# A nanobody against maize actin-depolymerizing factor 3

The nanobody covers a charge-rich surface of maize actin-depolymerizing factor 3, where a basic stretch at the end of a helix lies beside an exposed loop and strands bearing acidic and hydrophobic side chains. Every structure and outcome described here is computed, and none rests on a binding measurement.

Target sequence: MANARSGVAVNDECMLKFGELQSKRLHRFITFKMDDKFKEIVVDQVGDRATSYDDFTNSLPENDCRYAIYDFDFVTAEDVQKSRIFYILWSPSSAKVKSKMLYASSNQKFKSGLNGIQVELQATDASEISLDEIKDRAR

Starting nanobody: QVQLVESGGGLVQAGGSLRLSCAASGFKSFPLPFYWYRQAPGKEREWVAAIIKIVDSTEYADSVKGRFTISRDNAKNTVYLQMNSLKPEDTAVYYCYVSLERHYWGQGTQVTVSA

Predicted complex (target, then binder):
């Protein structure tokens, strides 16, 4: 019987894609998933800068977990252009218990490698990451 | 009203050059990041080039690096895309794009590169 690894590793592409989003602002969002064997966190989807918020939320599976990064643009009341990088633990109630536990237990390690996150959320359904919720948190 | 208007598209032979312009009007300050996209018939819209920050920070898709140059003229509120060494696969409608409180797209300008 082969021993499982002591923890879930992070594929190097995750940090590469995050860097493209954060420093070069080339992506609107990135989703990450654990592979089928729960050995490694890998890039799932990469959203182009023109991706709508609805397209992003529709990319999150109803019955499985994801980590997500979303780069939210807005304009302040003083007409100053700003952005906020959101980190989202997507953990829907219909996801398998093992998946929810592994994503939760790996969350701090994965998040710690993503320098520049400004807002952190956990969500179990789409209403917890509505556009209004994101706008309120970006302030 | 806020507008992005592209111009400079046309028919050109492979190996040739074109310069596209995107005039931005109605913005209170020059919008950044500023992006060029293109869409070929039957394909999804794809990113081409960007100006990221006020102090010129430019990025390019791998397929156009070394051939295309994005630049801006703040006095004219205009962004340019200089396209050199054009190939038939560069044939597309070219759009400028910014994202602020909402998504702003230009109407597009057709670039056709003949063999």
């Amino acid at each position: 019987m082969a021993n499982a690894r002591s923890g879930v590793a992070v594929n190097d592409e995750c940090m590469l894609k995050f860097g493209e989003l954060q420093s070069k602002r080339l992506h609107r969002f990135i989703t990450f998933k654990m592979d089928d064997k729960f050995k490694e966190i890998v890039v799932d989807q990469v959203g182009d800068r023109a991706t709508s918020y609805d397209d992003f939320t529709n990319s999150l599976p109803e019955n499985d977990c994801r980590y997500a990064i979303y780069d939210f643009d807005f304009v302040t009341a003083e007409d100053v252009q700003k952005s906020r990088i959101f980190y989202i633990l997507w953990s829907p109630s219909s996801a398998k218990v093992k998946s929810k536990m592994l994503y939760a237990s790996s969350n701090q390690k994965f998040k710690s490698g993503l320098n520049g996150i400004q807002v952190e959320l956990q969500a179990t359904d789409a209403s917890e990451i509505s556009l209004d919720e994101i706008k309120d948190r970006a302030r | 009203q806020v507008q992005l208007v592209e111009s400079g598209g046309g028919l050109v032979q492979a190996g040739g050059s074109l310069r596209l312009s995107c005039a931005a009007s109605g913005f209170k300050s020059f919008p950044l990041p500023f992006y060029w996209y293109r869409q070929a018939p039957g394909k999804e819209r794809e990113w081409v080039a960007a100006i990221i920050k006020i102090v010129d920070s430019t990025e390019y898709a791998d397929s156009v690096k070394g051939r295309f140059t994005i630049s801006r003229d703040n006095a004219k509120n205009t962004v340019y895309l200089q396209m050199n060494s054009l190939k038939p696969e560069d044939t597309a409608v070219y759009y400028c794009y910014v994202s602020l409180e909402r998504h702003y797209w230009g109407q597009g300008t057709q670039v056709t590169v003949s063999a």

Residues are numbered sequentially along each chain, without an antibody numbering scheme. Each variant is compared with the baseline, the best design so far.

## Tyr97Val + His103Trp

The prediction is that these CDR3 swaps greatly weaken binding. Binder Tyr97 rests against target Arg49 and Ala50 and hydrogen-bonds to the Arg49 backbone, while binder His103 only grazes that loop. The variant has no reliable bound arrangement, and the two effects cannot be separated.

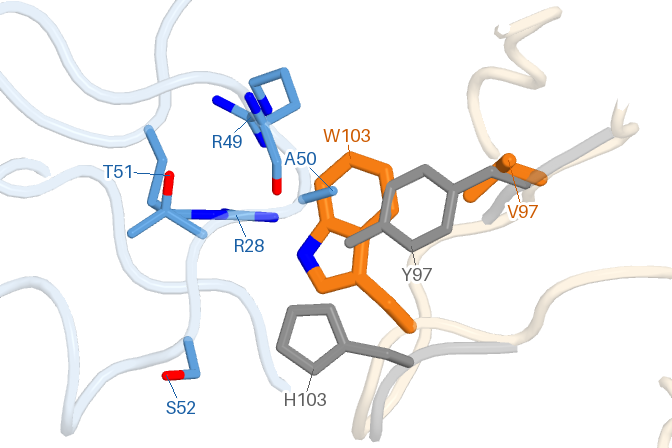
Tyr97Val + His103Trp overlaid on the earlier pose, with old side chains gray, new ones orange, and target Arg28, Arg49, Ala50, Thr51 and Ser52 blue. Here and below, any dashes link polar atoms that lie close in one sampled model; a bond that most other predictions lack is treated as absent in the text.

## Tyr35Asp + Leu100Trp

Built into the baseline, this pair sharply loosens predicted binding. Binder Tyr35 hydrogen-bonds to target Arg49 and the Arg25 backbone, and binder Leu100 lies against target Val75 and Gln81. No dependable complex emerges. Aspartate may lack tyrosine's reach, or tryptophan may be too bulky.

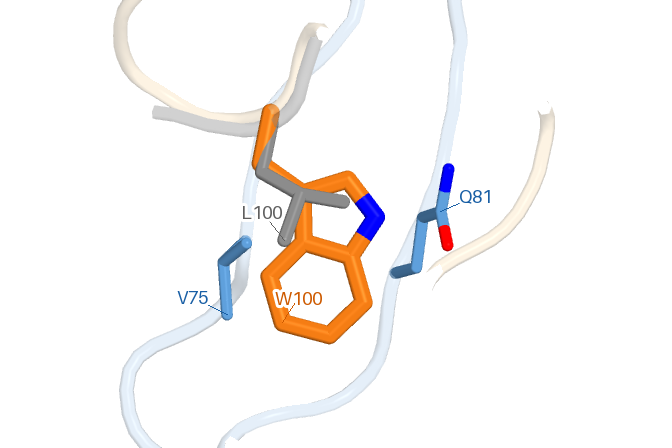
Leu100Trp beside target Val75 and Gln81.

## Ile52Val + Tyr97Glu + Leu100Arg

With these swaps, the nanobody is expected to bind far less strongly. They alter three packing sites at once, including that of binder Ile52 against target Lys24 and Arg25. The new contacts are uncertain, but charged side chains may be poor substitutes for a ring and a leucine.

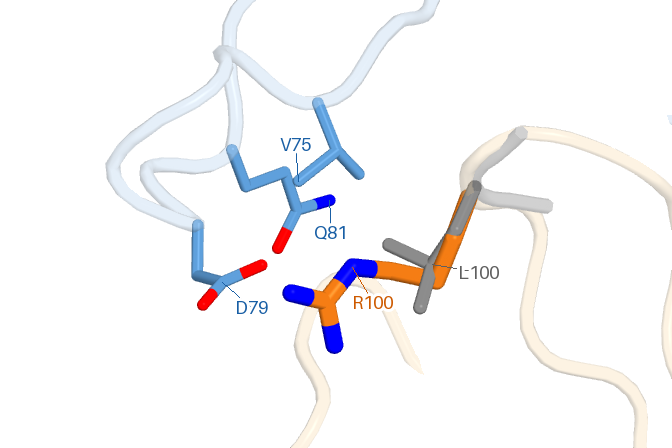
Leu100Arg overlaid on the earlier pose, near target Val75, Asp79 and Gln81.

## Leu100Gly

For the binder carrying Leu100Gly, modelled association is strongly disfavored. Glycine removes the side chain that meets target Val75 and Gln81, and the binder can no longer be placed with confidence. Lost hydrophobic contact is a likely cause, perhaps along with a floppier CDR3.

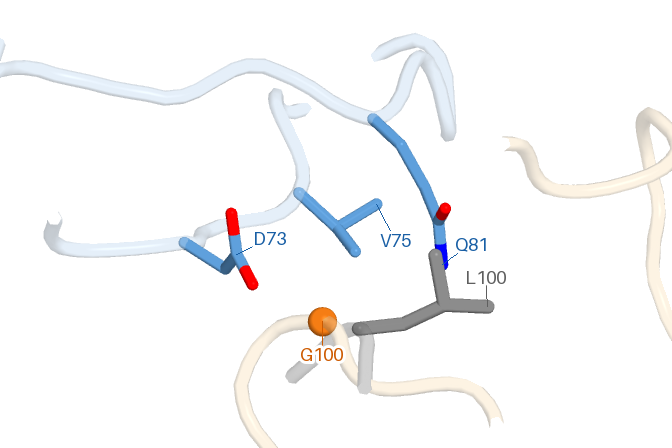
Leu100Gly beside target Asp73, Val75 and Gln81.

## Glu101Gln

This swap is predicted to weaken binding. Binder Glu101 only brushes target Val75, and the glutamine variant has no clear placement. The negative charge may matter, although so slight a contact does not explain why.

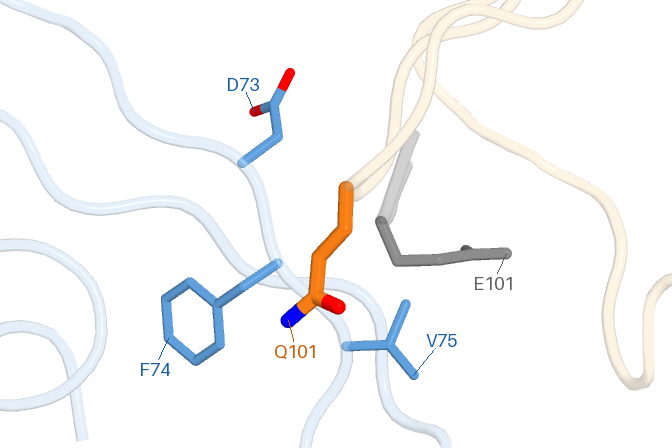
Glu101Gln near target Asp73, Phe74 and Val75.

## Tyr97Gly

Introduced into the baseline, Tyr97Gly greatly loosens computed binding. It removes both the ring that lies on target Arg49 and Ala50 and the hydroxyl available for hydrogen bonding, leaving the complex ill defined. This side chain appears to anchor the binder to the loop.

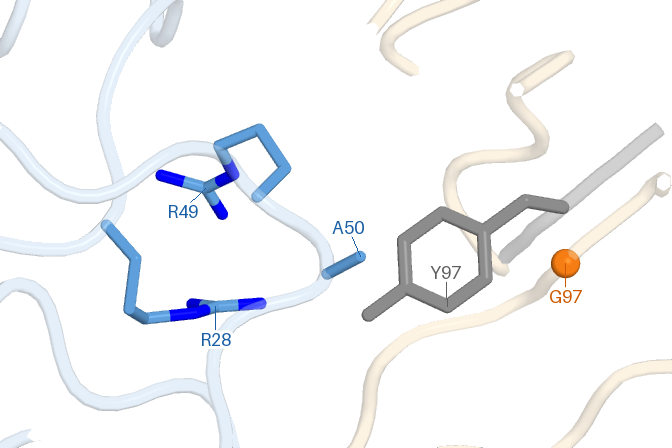
Tyr97Gly beside target Arg28, Arg49 and Ala50.

## Ile54Leu

Edited by Ile54Leu, the nanobody is predicted to bind much more strongly. Neither side chain makes lasting contact with the target, so contacts do not explain the gain. Moving the side-chain branch away from the backbone might change the shape CDR2 prefers. Leu54 is carried forward in the new baseline.

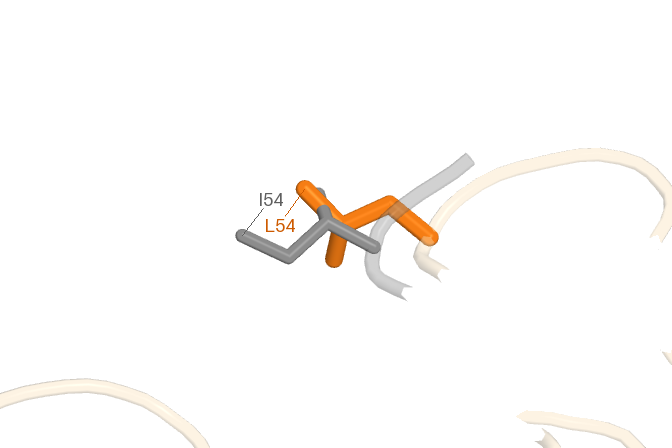
Ile54Leu, with no target residue close enough to draw.

## Ile52Tyr + Ser57Arg + His103Gln

For this variant, predicted association is strongly disfavored. In the baseline, binder Ile52 meets target Lys24 and Arg25, binder His103 now leans on target Ala50, and binder Ser57 has no steady partner. The variant yields no trustworthy complex, and this comparison alone singles out no swap.

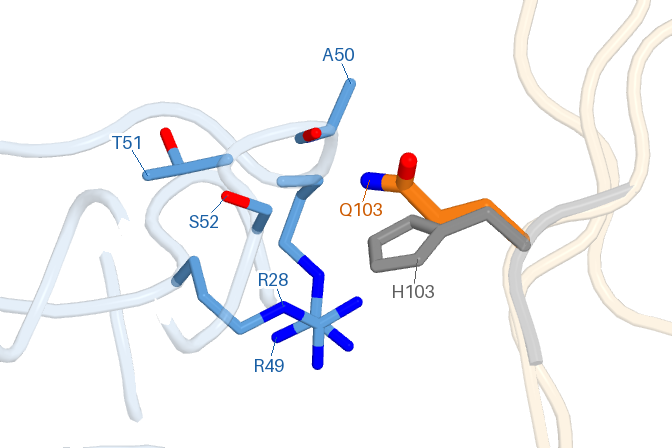
His103Gln overlaid on the earlier pose, near target Arg28 and Arg49 through Ser52.

## Ile52Tyr + His103Gln

This pair is expected to weaken binding greatly. The binder's placement is again uncertain, so the loss does not require its Arg57. Tyrosine may fit poorly where the smaller isoleucine lies against target Lys24 and Arg25.

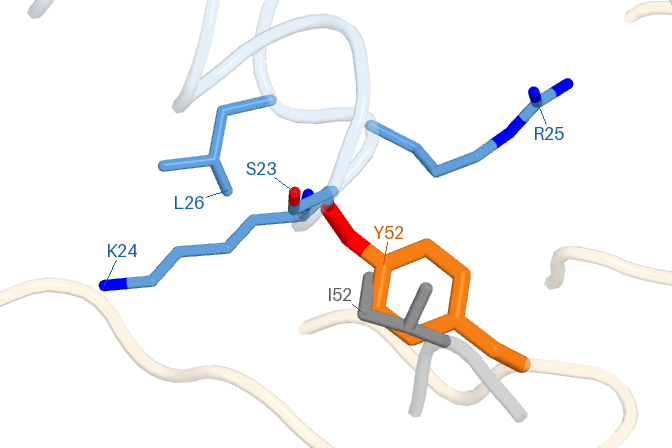
Ile52Tyr beside target Ser23, Lys24, Arg25 and Leu26.

## Ser57Arg + His103Gln

Added to the baseline, these swaps loosen predicted binding. Binder Arg57 hydrogen-bonds to the target backbone at Ser23, and binder Gln103 does so at target Ala50 and Thr51. Such bonds may not repay the cost of displacing water. The loss is smaller than with Ile52Tyr included, which suggests that the tyrosine adds harm.

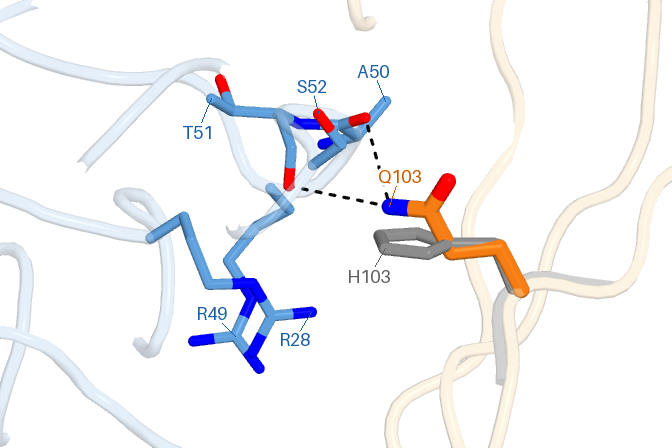
His103Gln near target Arg28 and Arg49 through Ser52.

## Ser57Arg

With Ser57Arg alone, the nanobody is expected to bind far less strongly. A serine with no stable contact becomes a long cation, and no reliable complex results. Repulsion from target Lys24 is conceivable in this baseline but unproven. His103Gln apparently softens the loss when paired with it.

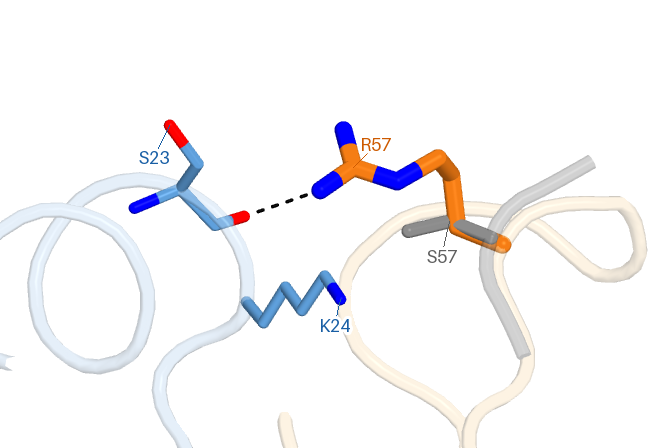
Ser57Arg near target Ser23 and Lys24.

## Pro33Gln + Ser99Gly

For the binder carrying this pair, computed association is favored over the baseline. Binder Pro33 gives up packing against target Arg25, and binder Ser99 gives up hydrogen bonds to target Arg28 and Asp73. Their replacements touch the target only lightly.

Elsewhere, binder Ser29 gains a hydrogen bond to target Asp79, while target Gln81 gains a backbone hydrogen bond from binder Phe30 and packing from binder Leu32. Added flexibility may let CDR1 settle more closely. Both swaps join the baseline, with the credit undivided.

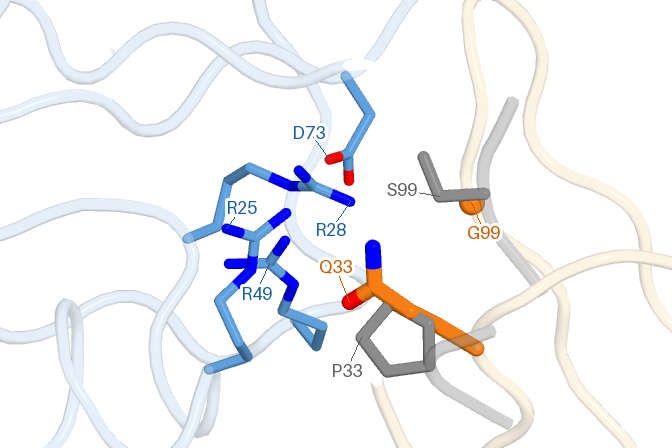
Pro33Gln + Ser99Gly near target Arg25, Arg28, Arg49 and Asp73.

## Phe34Val + Ser57Arg + Thr58Ile

The prediction is that these swaps strengthen binding. Binder positions 34 and 58 make no persistent target contact before or after, while binder Arg57 now lies against target Lys24 despite their like charges. The accompanying swaps or the changed baseline may help accommodate the previously costly arginine. All three are carried forward.

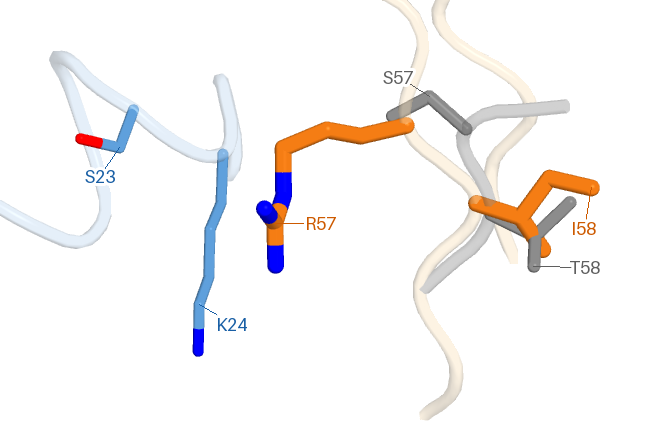
Ser57Arg + Thr58Ile near target Ser23 and Lys24.

## Tyr97Phe

Built into the baseline, Tyr97Phe roughly preserves predicted binding. Phenylalanine loses the bond to the target's Arg49 backbone but still covers Arg49 and Ala50. Binder Tyr37 gains a hydrogen bond to target Asp48, and binder Glu101 meets target Phe72. Set beside the glycine result, this suggests that the ring matters more than the hydroxyl. The baseline keeps tyrosine.

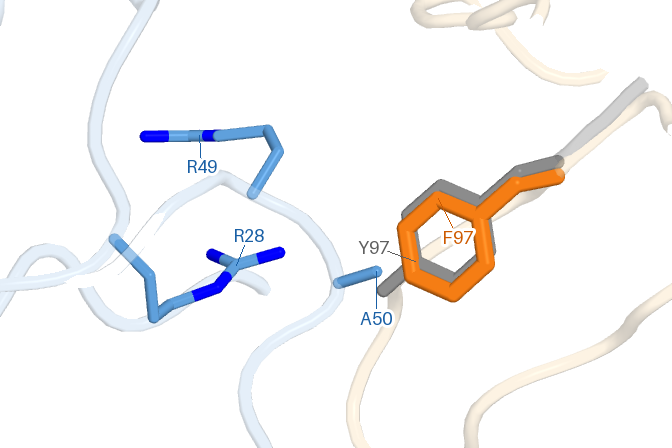
Tyr97Phe beside target Arg28, Arg49 and Ala50.

## Lys28Pro + Ser29Glu

With these swaps, the nanobody is expected to bind about as strongly. Proline keeps lysine's contact with target Asp79, but glutamate loses serine's hydrogen bond to it. A new salt bridge from binder Glu101 to target Lys135 may compensate, as may a bond from binder His103 to the target's Ala50 backbone. Neither swap is retained.

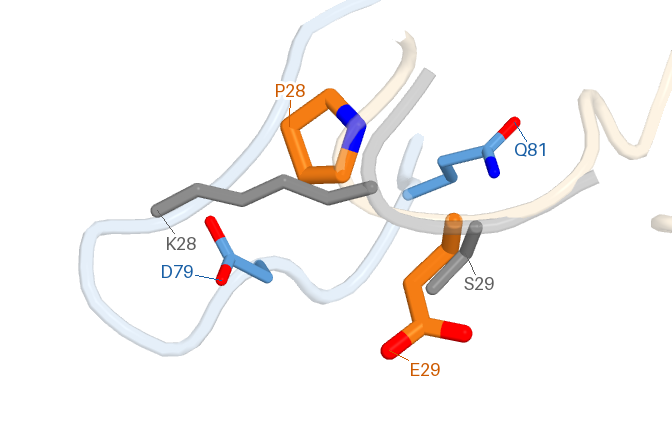
Lys28Pro + Ser29Glu near target Asp79 and Gln81.

## Arg57Tyr

For the Arg57Tyr variant, modelled association is strongly disfavored. Tyrosine still touches target Lys24 and removes the like-charge pairing, but binder Glu59 loses its packing against that lysine. The rigid ring may disturb an arrangement that flexible arginine allows.

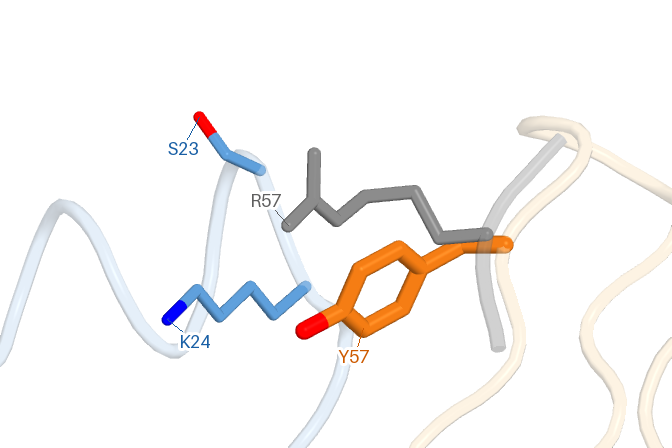
Arg57Tyr near target Ser23 and Lys24.

## Ile52Tyr + His103Gln on the current baseline

Here too, the pair is predicted to weaken binding greatly. Binder Tyr52 keeps contact with target Arg25 and bonds to its backbone, while binder Gln103 and Leu54 meet target Ser52 and Ser83, respectively. However, binder Tyr35 loses its own bond to the Arg25 backbone, and binder Gln33 loses one the baseline makes to target Arg49. The new tyrosine may displace better interactions.

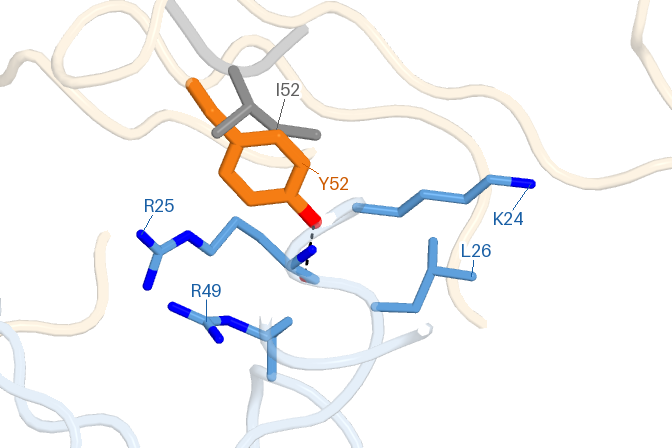
Ile52Tyr beside target Lys24, Arg25, Leu26 and Arg49.

## Gly99Ile

Introduced into the baseline, Gly99Ile sharply loosens computed binding. Isoleucine presses against target Arg28 and Asp73, which glycine only skims, and binder Tyr37 gains a bond to target Asp48. Yet binder Glu101 loses its backbone-to-backbone hydrogen bond with target Asp73 and its contact with Phe74. The added bulk probably shifts CDR3 away from this strand.

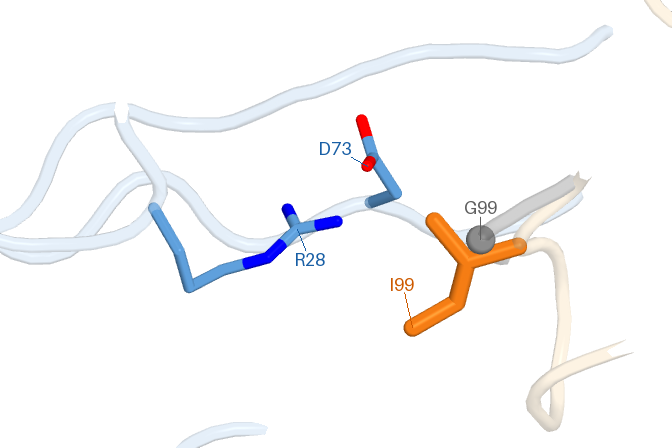
Gly99Ile beside target Arg28 and Asp73.

## The resulting design

The best design carries Pro33Gln + Phe34Val + Ile54Leu + Ser57Arg + Thr58Ile + Ser99Gly. Its predicted binding is far better than that of the starting nanobody, and its interface is modelled with confidence.

Final sequence: QVQLVESGGGLVQAGGSLRLSCAASGFKSFPLQVYWYRQAPGKEREWVAAIIKLVDRIEYADSVKGRFTISRDNAKNTVYLQMNSLKPEDTAVYYCYVGLERHYWGQGTQVTVSA

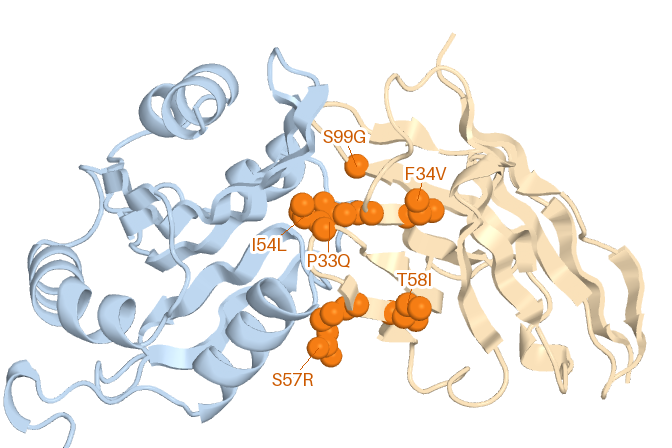
The whole final complex, with the target pale blue, the binder pale orange and side chains that differ from the start as orange spheres.

## What this target wants from a binder

The predictions favor aromatic cover for the target's Asp48 to Ala50 loop, supplied by binder Tyr35, Tyr37, Trp105 and either tyrosine or phenylalanine at 97. Along target Lys24 to Leu26, the packing comes from binder Trp47, Ile52, Val55, Arg57 and Glu59, although Arg57 is tolerated only in some settings. Leucine is favored at binder position 54 without any steady contact.

At the strands, the favored binder places hydrophobic Leu100 on target Val75 and offers CDR1 hydrogen bonds to target Asp79 and Gln81. A small residue at binder position 99 seems to let the Glu101 backbone reach target Asp73.

The predictions argue against stripping the side chain from binder position 97 or 100, replacing Glu101 with glutamine, adding bulk at 99, or placing tyrosine at 57 and probably at 52. A new contact is best judged together with those it displaces.